Reading a minibinder's interface with a tyrosine recombinase

The target, a tyrosine-type recombinase/integrase from Enterobacterales (possibly a single domain of it): MSESTFEKVAAEWFKTKEAAGLATHTLNDIWRSMSKYVFPHIGSMPISVITAQQFIGALEPTHVAGRLETVKRLSQRINEVMDYALNSGLVSSNPAAKIGKTFHKPKVKHRPALAPEQLPLLMKALAFASIGRQTR

The starting binder, 87 residues long: QKEDDVKILLRNMFFILKYAKKRDDDLLKKVQDLADNVDMSDIEALKKKINELVEIAKKAAAESDDDDDDDYEIILPYLSRIFKVLQ

In silico complex, binder last:
């Protein structure tokens, strides 16, 4: 049914996670992260019309902010919601099945000859470990 | 329809509160009661109840010492979306 929104269907899916007996902290992580990072972008959209590109677009701000593990978990949860919708007869296909491949971890690419040895090791460690790539 | 939109948002906000790290059972009951008794015939009374939830959420968020504990901050966007539905 095209009137069911993504977040309405996600709530029905979430009830299945509750019934499966997941730990309280896991249920909190699931719903909190979806509420914070997913629902503001696509939660109100009819679930039957959301494309793979729209799911990817919804996760892009979180990806650009450097929250790579969060993007990975959200991709999995979106796929689970869409599988639930498919199995419930609300959609005819799951366009989210492979969106996680778009956000695979950054590979260490071959770098130019600029070596980190020209930076103090302390500054390099701080820059590499900084959460600031993820939060401003 | 507006009533259904308000109920959906309250229910989805309820899940945040139900599994909050520092759970507030009085607030949880207030949200549940409101979700069960949405009355669109008096929009100003409904807005007043939502404003009470905003103030409770702001206080709870201000009392959190843990940067990873944003449960009460997250319900503020839900409350804002409810106000937009009621406009």
């Amino acid at each position: 049914m095209s009137e069911s929104t993504f977040e309405k269907v996600a709530a029905e899916w979430f009830k299945t996670k509750e019934a499966a007996g997941l730990a309280t902290h896991t249920l909190n992580d699931i719903w909190r992260s979806m509420s914070k990072y997913v629902f503001p972008h696509i939660g109100s959209m009819p679930i039957s019309v959301i494309t793979a590109q729209q799911f990817i677009g919804a996760l892009e701000p979180t990806h650009v902010a450097g929250r790579l593990e969060t993007v990975k978990r959200l991709s999995q949860r979106i796929n689970e919601v869409m599988d639930y919708a498919l199995n419930s007869g609300l959609v005819s296909s799951n366009p989210a099945a492979k969106i996680g491949k778009t956000f695979h971890k950054p590979k260490v690419k071959h770098r130019p000859a600029l070596a980190p040895e020209q930076l103090p090791l302390l500054m390099k460690a701080l820059a590499f470990a900084s959460i600031g790539r993820q939060t401003r | 329809q507006k009533e259904d939109d308000v109920k959906i948002l309250l229910r989805n906000m309820f899940f945040i509160l139900k599994y909050a790290k520092k759970r507030d059972d009085d607030l949880l009951k207030k949200v549940q009661d409101l979700a069960d008794n949405v009355d669109m015939s008096d929009i100003e009374a409904l807005k007043k109840k939502i404003n009470e939830l905003v103030e409770i959420a702001k206080k709870a968020a201000a009392e959190s010492d843990d940067d990873d504990d944003d449960d009460y901050e997250i319900i503020l966007p839900y409350l804002s979306r409810i106000f937009k539905v009621l406009q």

The site is mostly helical. It includes the target's aromatic Phe14 and Trp31, the acidic Glu7 and Glu18, and the basic Lys8, Lys15, Arg32 and Lys36. The binder meets it mainly with helix 1, which carries Ile8 through Tyr19, and helix 4, which carries Asp70 through Arg81. All structures and binding changes here are computational predictions, not laboratory observations. Each mutant is built on the working design, the best one so far, and compared with it.

The binder is first altered by p.Leu9Tyr, p.Ile16Val and p.Asp68Glu. Its predicted grip on the target loosens. Binder Ile16 lies against the target's Trp31 and Arg32, while the shorter valine reaches only Trp31. Tyr9 just grazes target Glu7, as leucine did, and Glu68 gives up a faint touch on target Arg32. The lost packing is a plausible cause, though the substitutions cannot be separated.

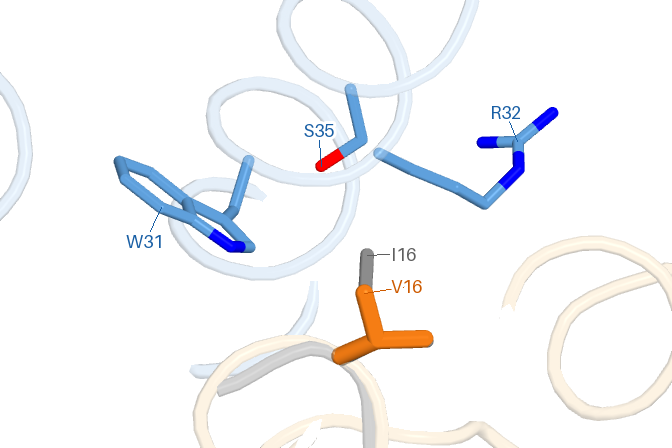
Binder p.Ile16Val beside target Trp31, Arg32 and Ser35, with the old side chain gray, the new one orange and the target's residues blue. Each close-up shows one of several predicted models, with close polar atoms joined by dashes; some don't hold up in repeat predictions, and the text doesn't count them.

The p.Leu9Lys mutant's predicted affinity probably sinks below that of the working design. In place of leucine's glancing contact, the helix 1 lysine makes a salt bridge with target Glu7 and a hydrogen bond to target Ser44, and binder Ile8 gains packing on Glu7. However, binder Ile16 comes away from the target's Trp31 and Arg32. The new polar contacts apparently do not make up for that.

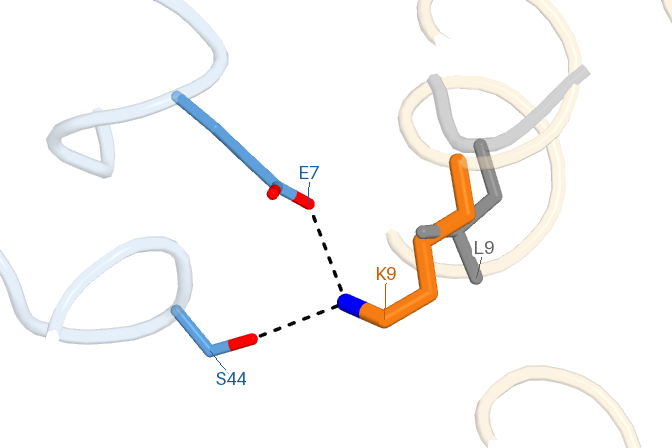
Binder p.Leu9Lys with target Glu7 and Ser44.

Once p.Asn12Val, p.Phe15Ile and p.Tyr19Gln are introduced, the modelled interaction weakens sharply. In the working design, binder Asn12 sits on target Trp31, Phe15 fits among the target's Ala11, Phe14, Lys15 and Trp31, and Tyr19 spans its Phe14, Glu18, Thr24, Leu27 and Asn28. The mutant has no reliable placement on the target. Removing both rings from helix 1 probably strips away much of the nonpolar contact.

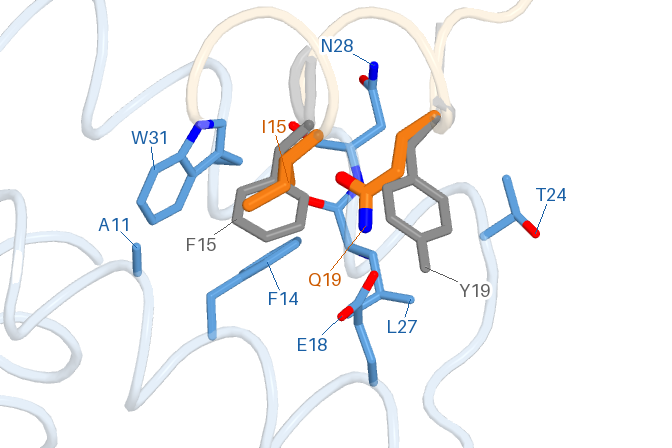
Binder p.Tyr19Gln and p.Phe15Ile, overlaid on the earlier pose, with target Phe14, Glu18, Asn28 and Trp31.

For p.Arg11Glu, p.Phe15Ile and p.Tyr78Phe, the model expects binding to fall steeply. The binder's Ile15 keeps target Phe14 and Trp31 but loses Ala11 and Lys15. On helix 4, Phe78 still rests on target Ser35, without the hydroxyl that hydrogen-bonded to it. Binder Glu11 removes a like-charge pairing with target Lys15 but finds no steady partner. Binder Asn12 gains a hydrogen bond to target Glu7, while Ile16 loses target Arg32. Thinner packing may explain the drop.

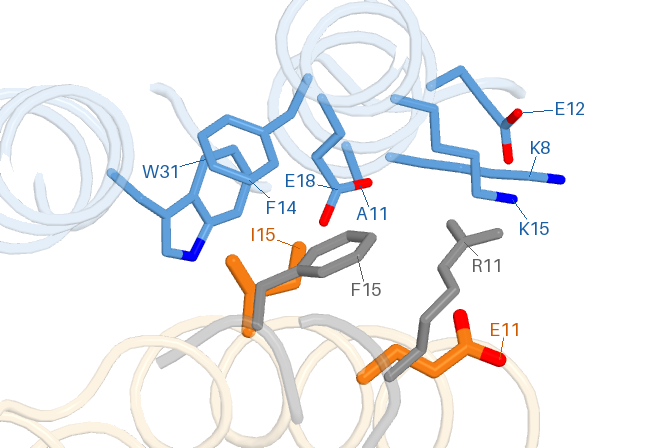
Binder p.Phe15Ile and p.Arg11Glu with target Ala11, Phe14, Lys15 and Trp31.

With p.Ile74Lys, the prediction is a much poorer binder than the working design. Ile74, on helix 4, nestles against the target's Arg32 and Lys36, whose long hydrocarbon stems can serve as a nonpolar surface. Lysine brings a positive charge to these already positive residues, and repulsion is a likely reason why no convincing complex emerges.

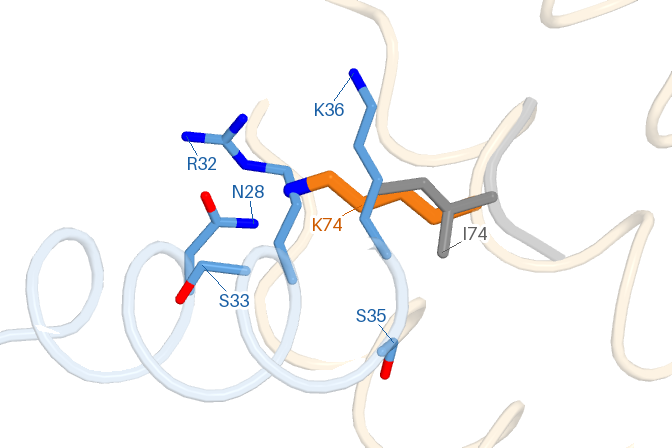
Binder p.Ile74Lys, overlaid on the earlier pose, with target Arg32, Ser35 and Lys36.

The binder is altered by p.Ile16Glu. Its computed grip is greatly loosened. Glutamate might seem a good match for target Arg32, but the isoleucine it replaces also covers target Trp31, and the mutant settles into no dependable pose. Burying a carboxylate against that ring probably costs more than the nearby positive charge can repay.

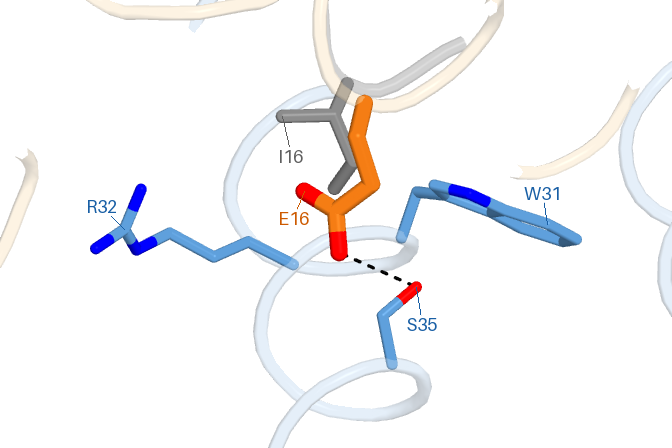
Binder p.Ile16Glu with target Trp31, Arg32 and Ser35.

The p.Ala20Val mutant's affinity is expected to slip below the working design's. In the loop after helix 1, alanine and valine alike only brush target Asn28. Binder Lys21 even moves away from the like charge of target Arg32, so the contacts do not explain the decline.

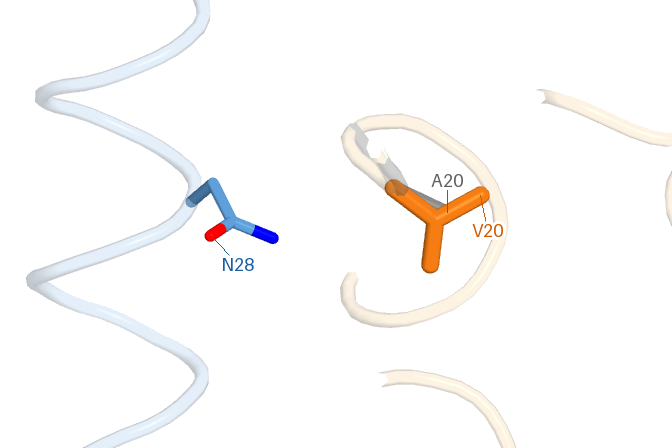
Binder p.Ala20Val with target Asn28.

Once p.Asn12Gly is introduced, the predicted interaction strengthens. Glycine gives up asparagine's packing on target Trp31 but keeps the backbone hydrogen bond to it. Binder Tyr78 now hydrogen-bonds to Trp31 too, while binder Phe15 loses touch with target Lys15. Glycine is usually unfavorable in a helix, but here the missing side chain may give the tryptophan room to settle between the binder's helices. This mutant becomes the working design.

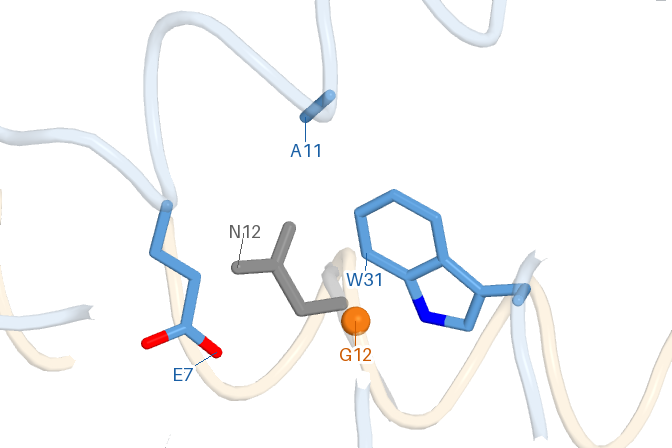
Binder p.Asn12Gly with target Glu7, Ala11 and Trp31.

For p.Ile8Phe, p.Arg11Thr and p.Lys21Met, the model expects a large fall in binding. Binder Ile8 had packed on the target's Glu7 and Lys8, while binder Arg11 and Lys21 sat near the like charges of target Lys15 and Arg32, respectively. Removing those charges looks helpful, yet the mutant cannot be placed with confidence. The bulky ring at position 8 is one suspect, but it is not tested alone.

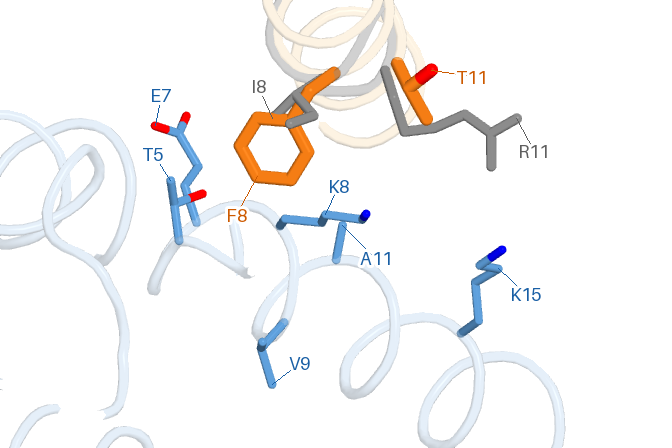
Binder p.Ile8Phe and p.Arg11Thr, overlaid on the earlier pose, with target Glu7, Lys8 and Lys15.

With p.Phe15Ile, p.Lys18Val and p.Tyr19Arg, the likely result is a far poorer predicted binder. The binder's Ile15 misses target Ala11, and its Val18 drops the salt bridge to target Glu18. Binder Arg19 pairs with that glutamate instead and touches target Asn28, but abandons tyrosine's packing on the target's Phe14, Thr24 and Leu27. Helix 4 contacts also shift, with Asp71 losing its hydrogen bond to target Asn28. A charge pair seems a poor replacement for broad aromatic contact.

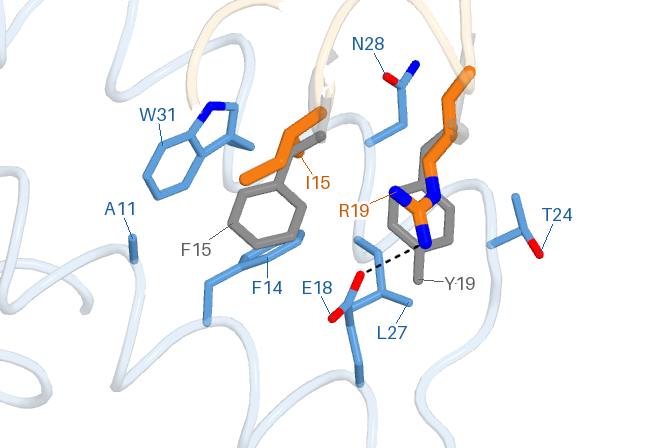
Binder p.Tyr19Arg and p.Phe15Ile with target Phe14, Glu18, Leu27, Asn28 and Trp31.

The binder is altered by p.Ala20Val, p.Asp68Ser and p.Tyr78Phe. Its modelled grip slackens drastically. In the working design, the loop residue Asp68 has a backbone hydrogen bond to target Arg32, and Tyr78 hydrogen-bonds to the target's Trp31 and Ser35. The mutant yields no trustworthy pose. Losing the tyrosine hydroxyl may matter, but p.Ala20Val was already unfavorable alone.

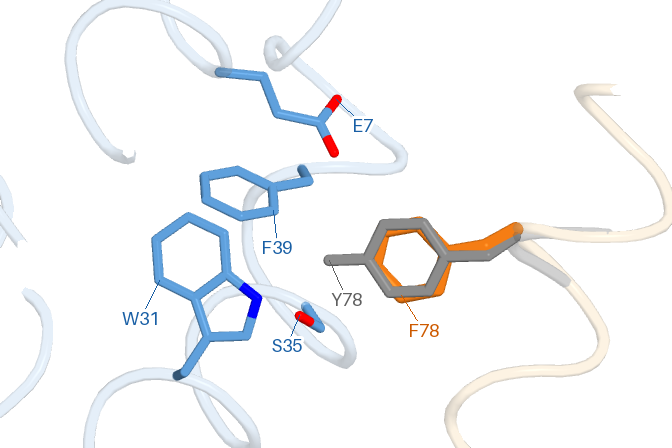
Binder p.Tyr78Phe, overlaid on the earlier pose, with target Trp31, Ser35 and Phe39.

The p.Arg11Glu mutant's computed affinity probably stays level with the working design's. Reversing this helix 1 charge turns a like-charge encounter with target Lys15 into a salt bridge, and binder Phe15 regains its packing on that lysine. Charge pairs near solvent often yield little because water already satisfies both partners, which may be the case here. The substitution is not kept at this step.

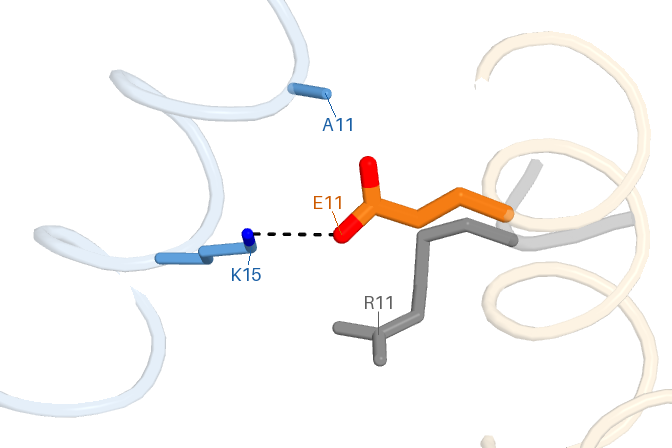
Binder p.Arg11Glu with target Ala11 and Lys15.

Once p.Gly12Ser, p.Ala20Pro and p.Tyr78Asp are introduced, the predicted interaction becomes far weaker. No credible arrangement of the two proteins is found. Serine puts a side chain back beside target Trp31, proline constrains the binder's loop near target Asn28, and aspartate is much shorter than the tyrosine that reached the target's Trp31 and Ser35. Any of these could contribute.

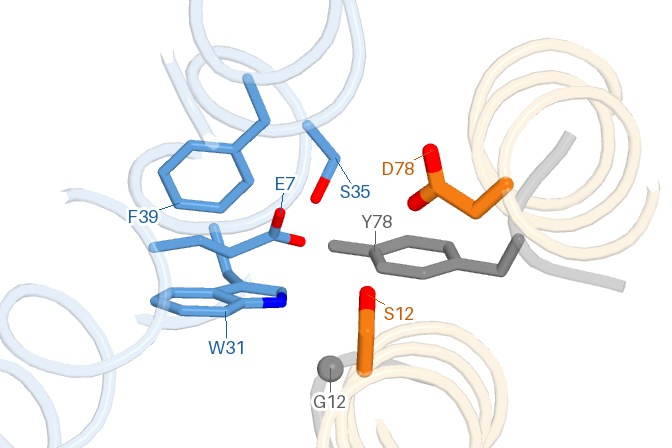
Binder p.Tyr78Asp and p.Gly12Ser, overlaid on the earlier pose, with target Glu7, Trp31, Ser35 and Phe39.

For p.Phe15Tyr, p.Ile74Met and p.Tyr78Arg, the model expects binding to drop a long way. Binder Tyr15 keeps phenylalanine's partners, and Met74 extends from target Arg32 to Ser35 and Lys36. Binder Arg78, though, leaves the target's Trp31 and Ser35 for a salt bridge with its Glu7, and binder Ile16 loses its hold on target Trp31 and Arg32. The losses around the tryptophan offer the likeliest explanation.

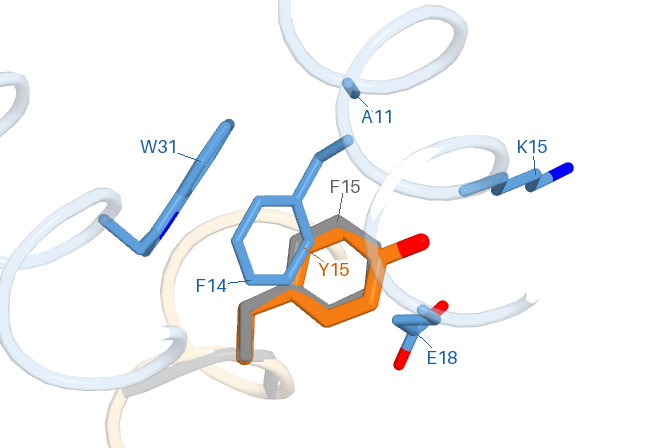
Binder p.Phe15Tyr with target Ala11, Phe14 and Trp31.

With p.Ile8Arg, the prediction is a poorer binder than the working design. The arginine, early in helix 1, keeps isoleucine's packing on the target's Glu7 and Lys8 and adds a salt bridge to Glu7, so the contacts alone do not account for the result. A long positive side chain may be uncomfortable so close to target Lys8.

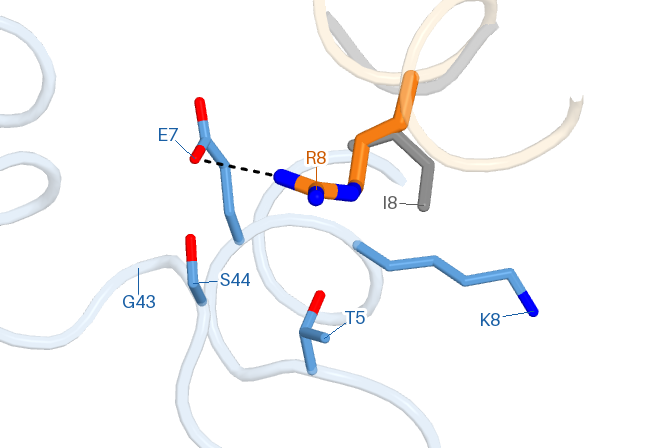
Binder p.Ile8Arg with target Glu7 and Lys8.

The binder is altered by p.Ile8Thr, p.Arg11Glu and p.Ala60Lys. Its predicted grip tightens. Binder Thr8, smaller and more polar than isoleucine, still packs on the target's Glu7 and Lys8. Binder Glu11 bridges to target Lys15, and binder Phe15 recovers its contact with that lysine. Position 60, on helix 3, has no lasting target contact before or after. Since p.Arg11Glu alone made little difference, the gain presumably involves the other substitutions or the combination. All three pass into the working design.

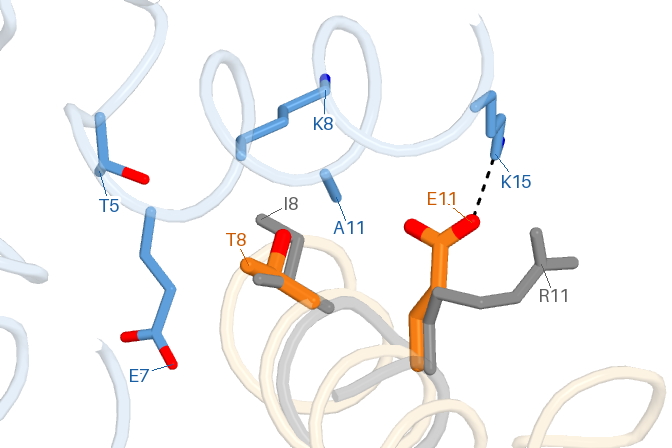
Binder p.Ile8Thr and p.Arg11Glu with target Glu7, Lys8 and Lys15.

The p.Asp4Glu mutant's modelled affinity probably remains about that of the working design. Near the start of helix 1, aspartate has no steady partner, whereas the longer glutamate lies against target Lys8 and forms a salt bridge with it. This pair at the edge of the interface seems to add little, and Asp4 stays.

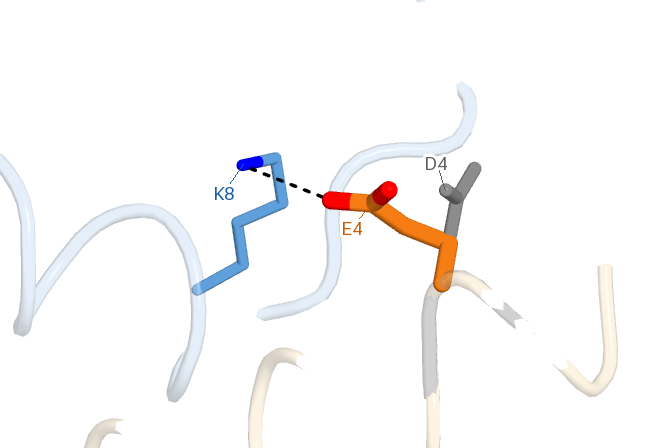
Binder p.Asp4Glu with target Lys8, the earlier binder overlaid on the new pose.

Once p.Leu9Lys, p.Asp70Glu and p.Tyr78Phe are introduced, the computed interaction weakens. Binder Lys9 again reaches the target's Glu7 and Ser44. On helix 4, Asp70 paired with target Arg32 and Lys36, but Glu70 holds only Lys36. Binder Phe78 keeps packing on target Ser35 and, along with binder Arg81, picks up target Phe39, yet it loses the hydrogen bonds to Trp31 and Ser35. The lost polar contacts may contribute, although p.Leu9Lys was also unfavorable by itself.

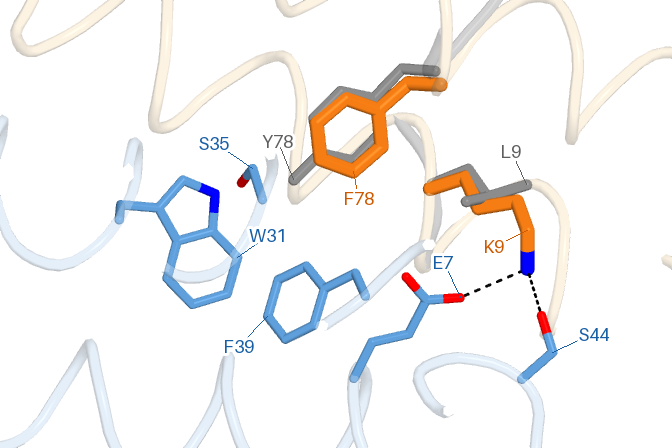
Binder p.Tyr78Phe and p.Leu9Lys with target Glu7, Trp31, Ser35, Phe39 and Ser44.

For p.Ala20Ser, p.Glu55Ala and p.Asp71Thr, the model expects binding to hold roughly steady. Binder Ser20 skims target Asn28 as alanine did, and position 55 on helix 3 stays out of regular contact. Thr71 loses aspartate's hydrogen bond to target Asn28, and the backbone hydrogen bond from binder Tyr19 to that residue goes too. These bonds appear dispensable, at least in this combination. The working design is unchanged.

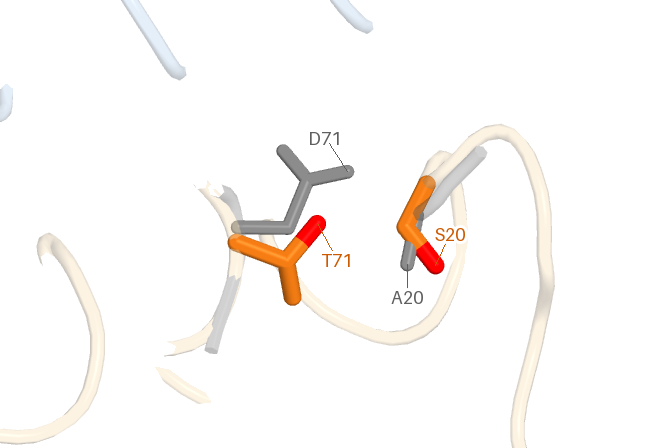
Binder p.Asp71Thr and p.Ala20Ser, the earlier binder overlaid on the new pose, with no target residue close enough to be drawn.

The best design overall carries p.Ile8Thr, p.Arg11Glu, p.Asn12Gly and p.Ala60Lys. It is predicted to bind far better than the starting binder, and its interface is modelled with confidence.

Its sequence: QKEDDVKTLLEGMFFILKYAKKRDDDLLKKVQDLADNVDMSDIEALKKKINELVEIAKKKAAESDDDDDDDYEIILPYLSRIFKVLQ

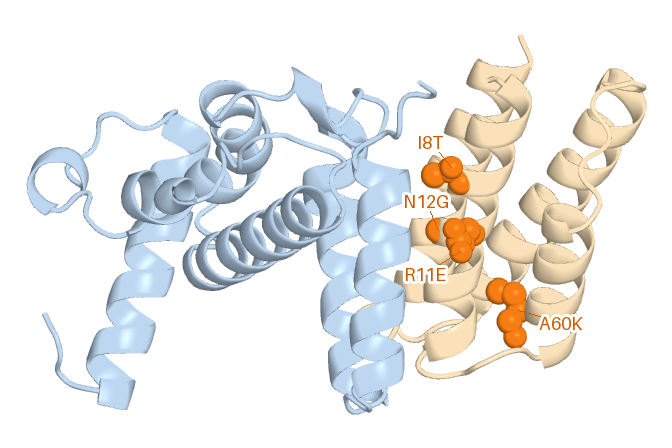
The whole final complex, with the target pale blue, the binder pale orange and the side chains that differ from the start as orange spheres.

What the predictions favor against this target is a close, uncharged fit around its Trp31 and Phe14. On the binder, that means glycine at position 12 and isoleucine at 16 beside the tryptophan, with nonpolar Ile74 against the target's Arg32 and Lys36. Single substitutions support those choices. The favored designs also keep Phe15 and Tyr19 on target Phe14 and its neighbors, and Tyr78 hydrogen-bonded to target Trp31 and Ser35. Every mutant replacing one of these rings has lower predicted binding, though always with other changes present.

Around that core, the best design has a compact threonine at position 8 and complementary charges: binder Glu11 with target Lys15, binder Lys18 with target Glu18, binder Asp70 with target Arg32 and Lys36, and binder Arg81 with target Glu7. Extra salt bridges alone bring no predicted gain. The predictions argue against glutamate at binder position 16, lysine at 74 or 9, arginine at 8 and valine at 20, and more broadly against trading packing around target Trp31 for a new charge pair.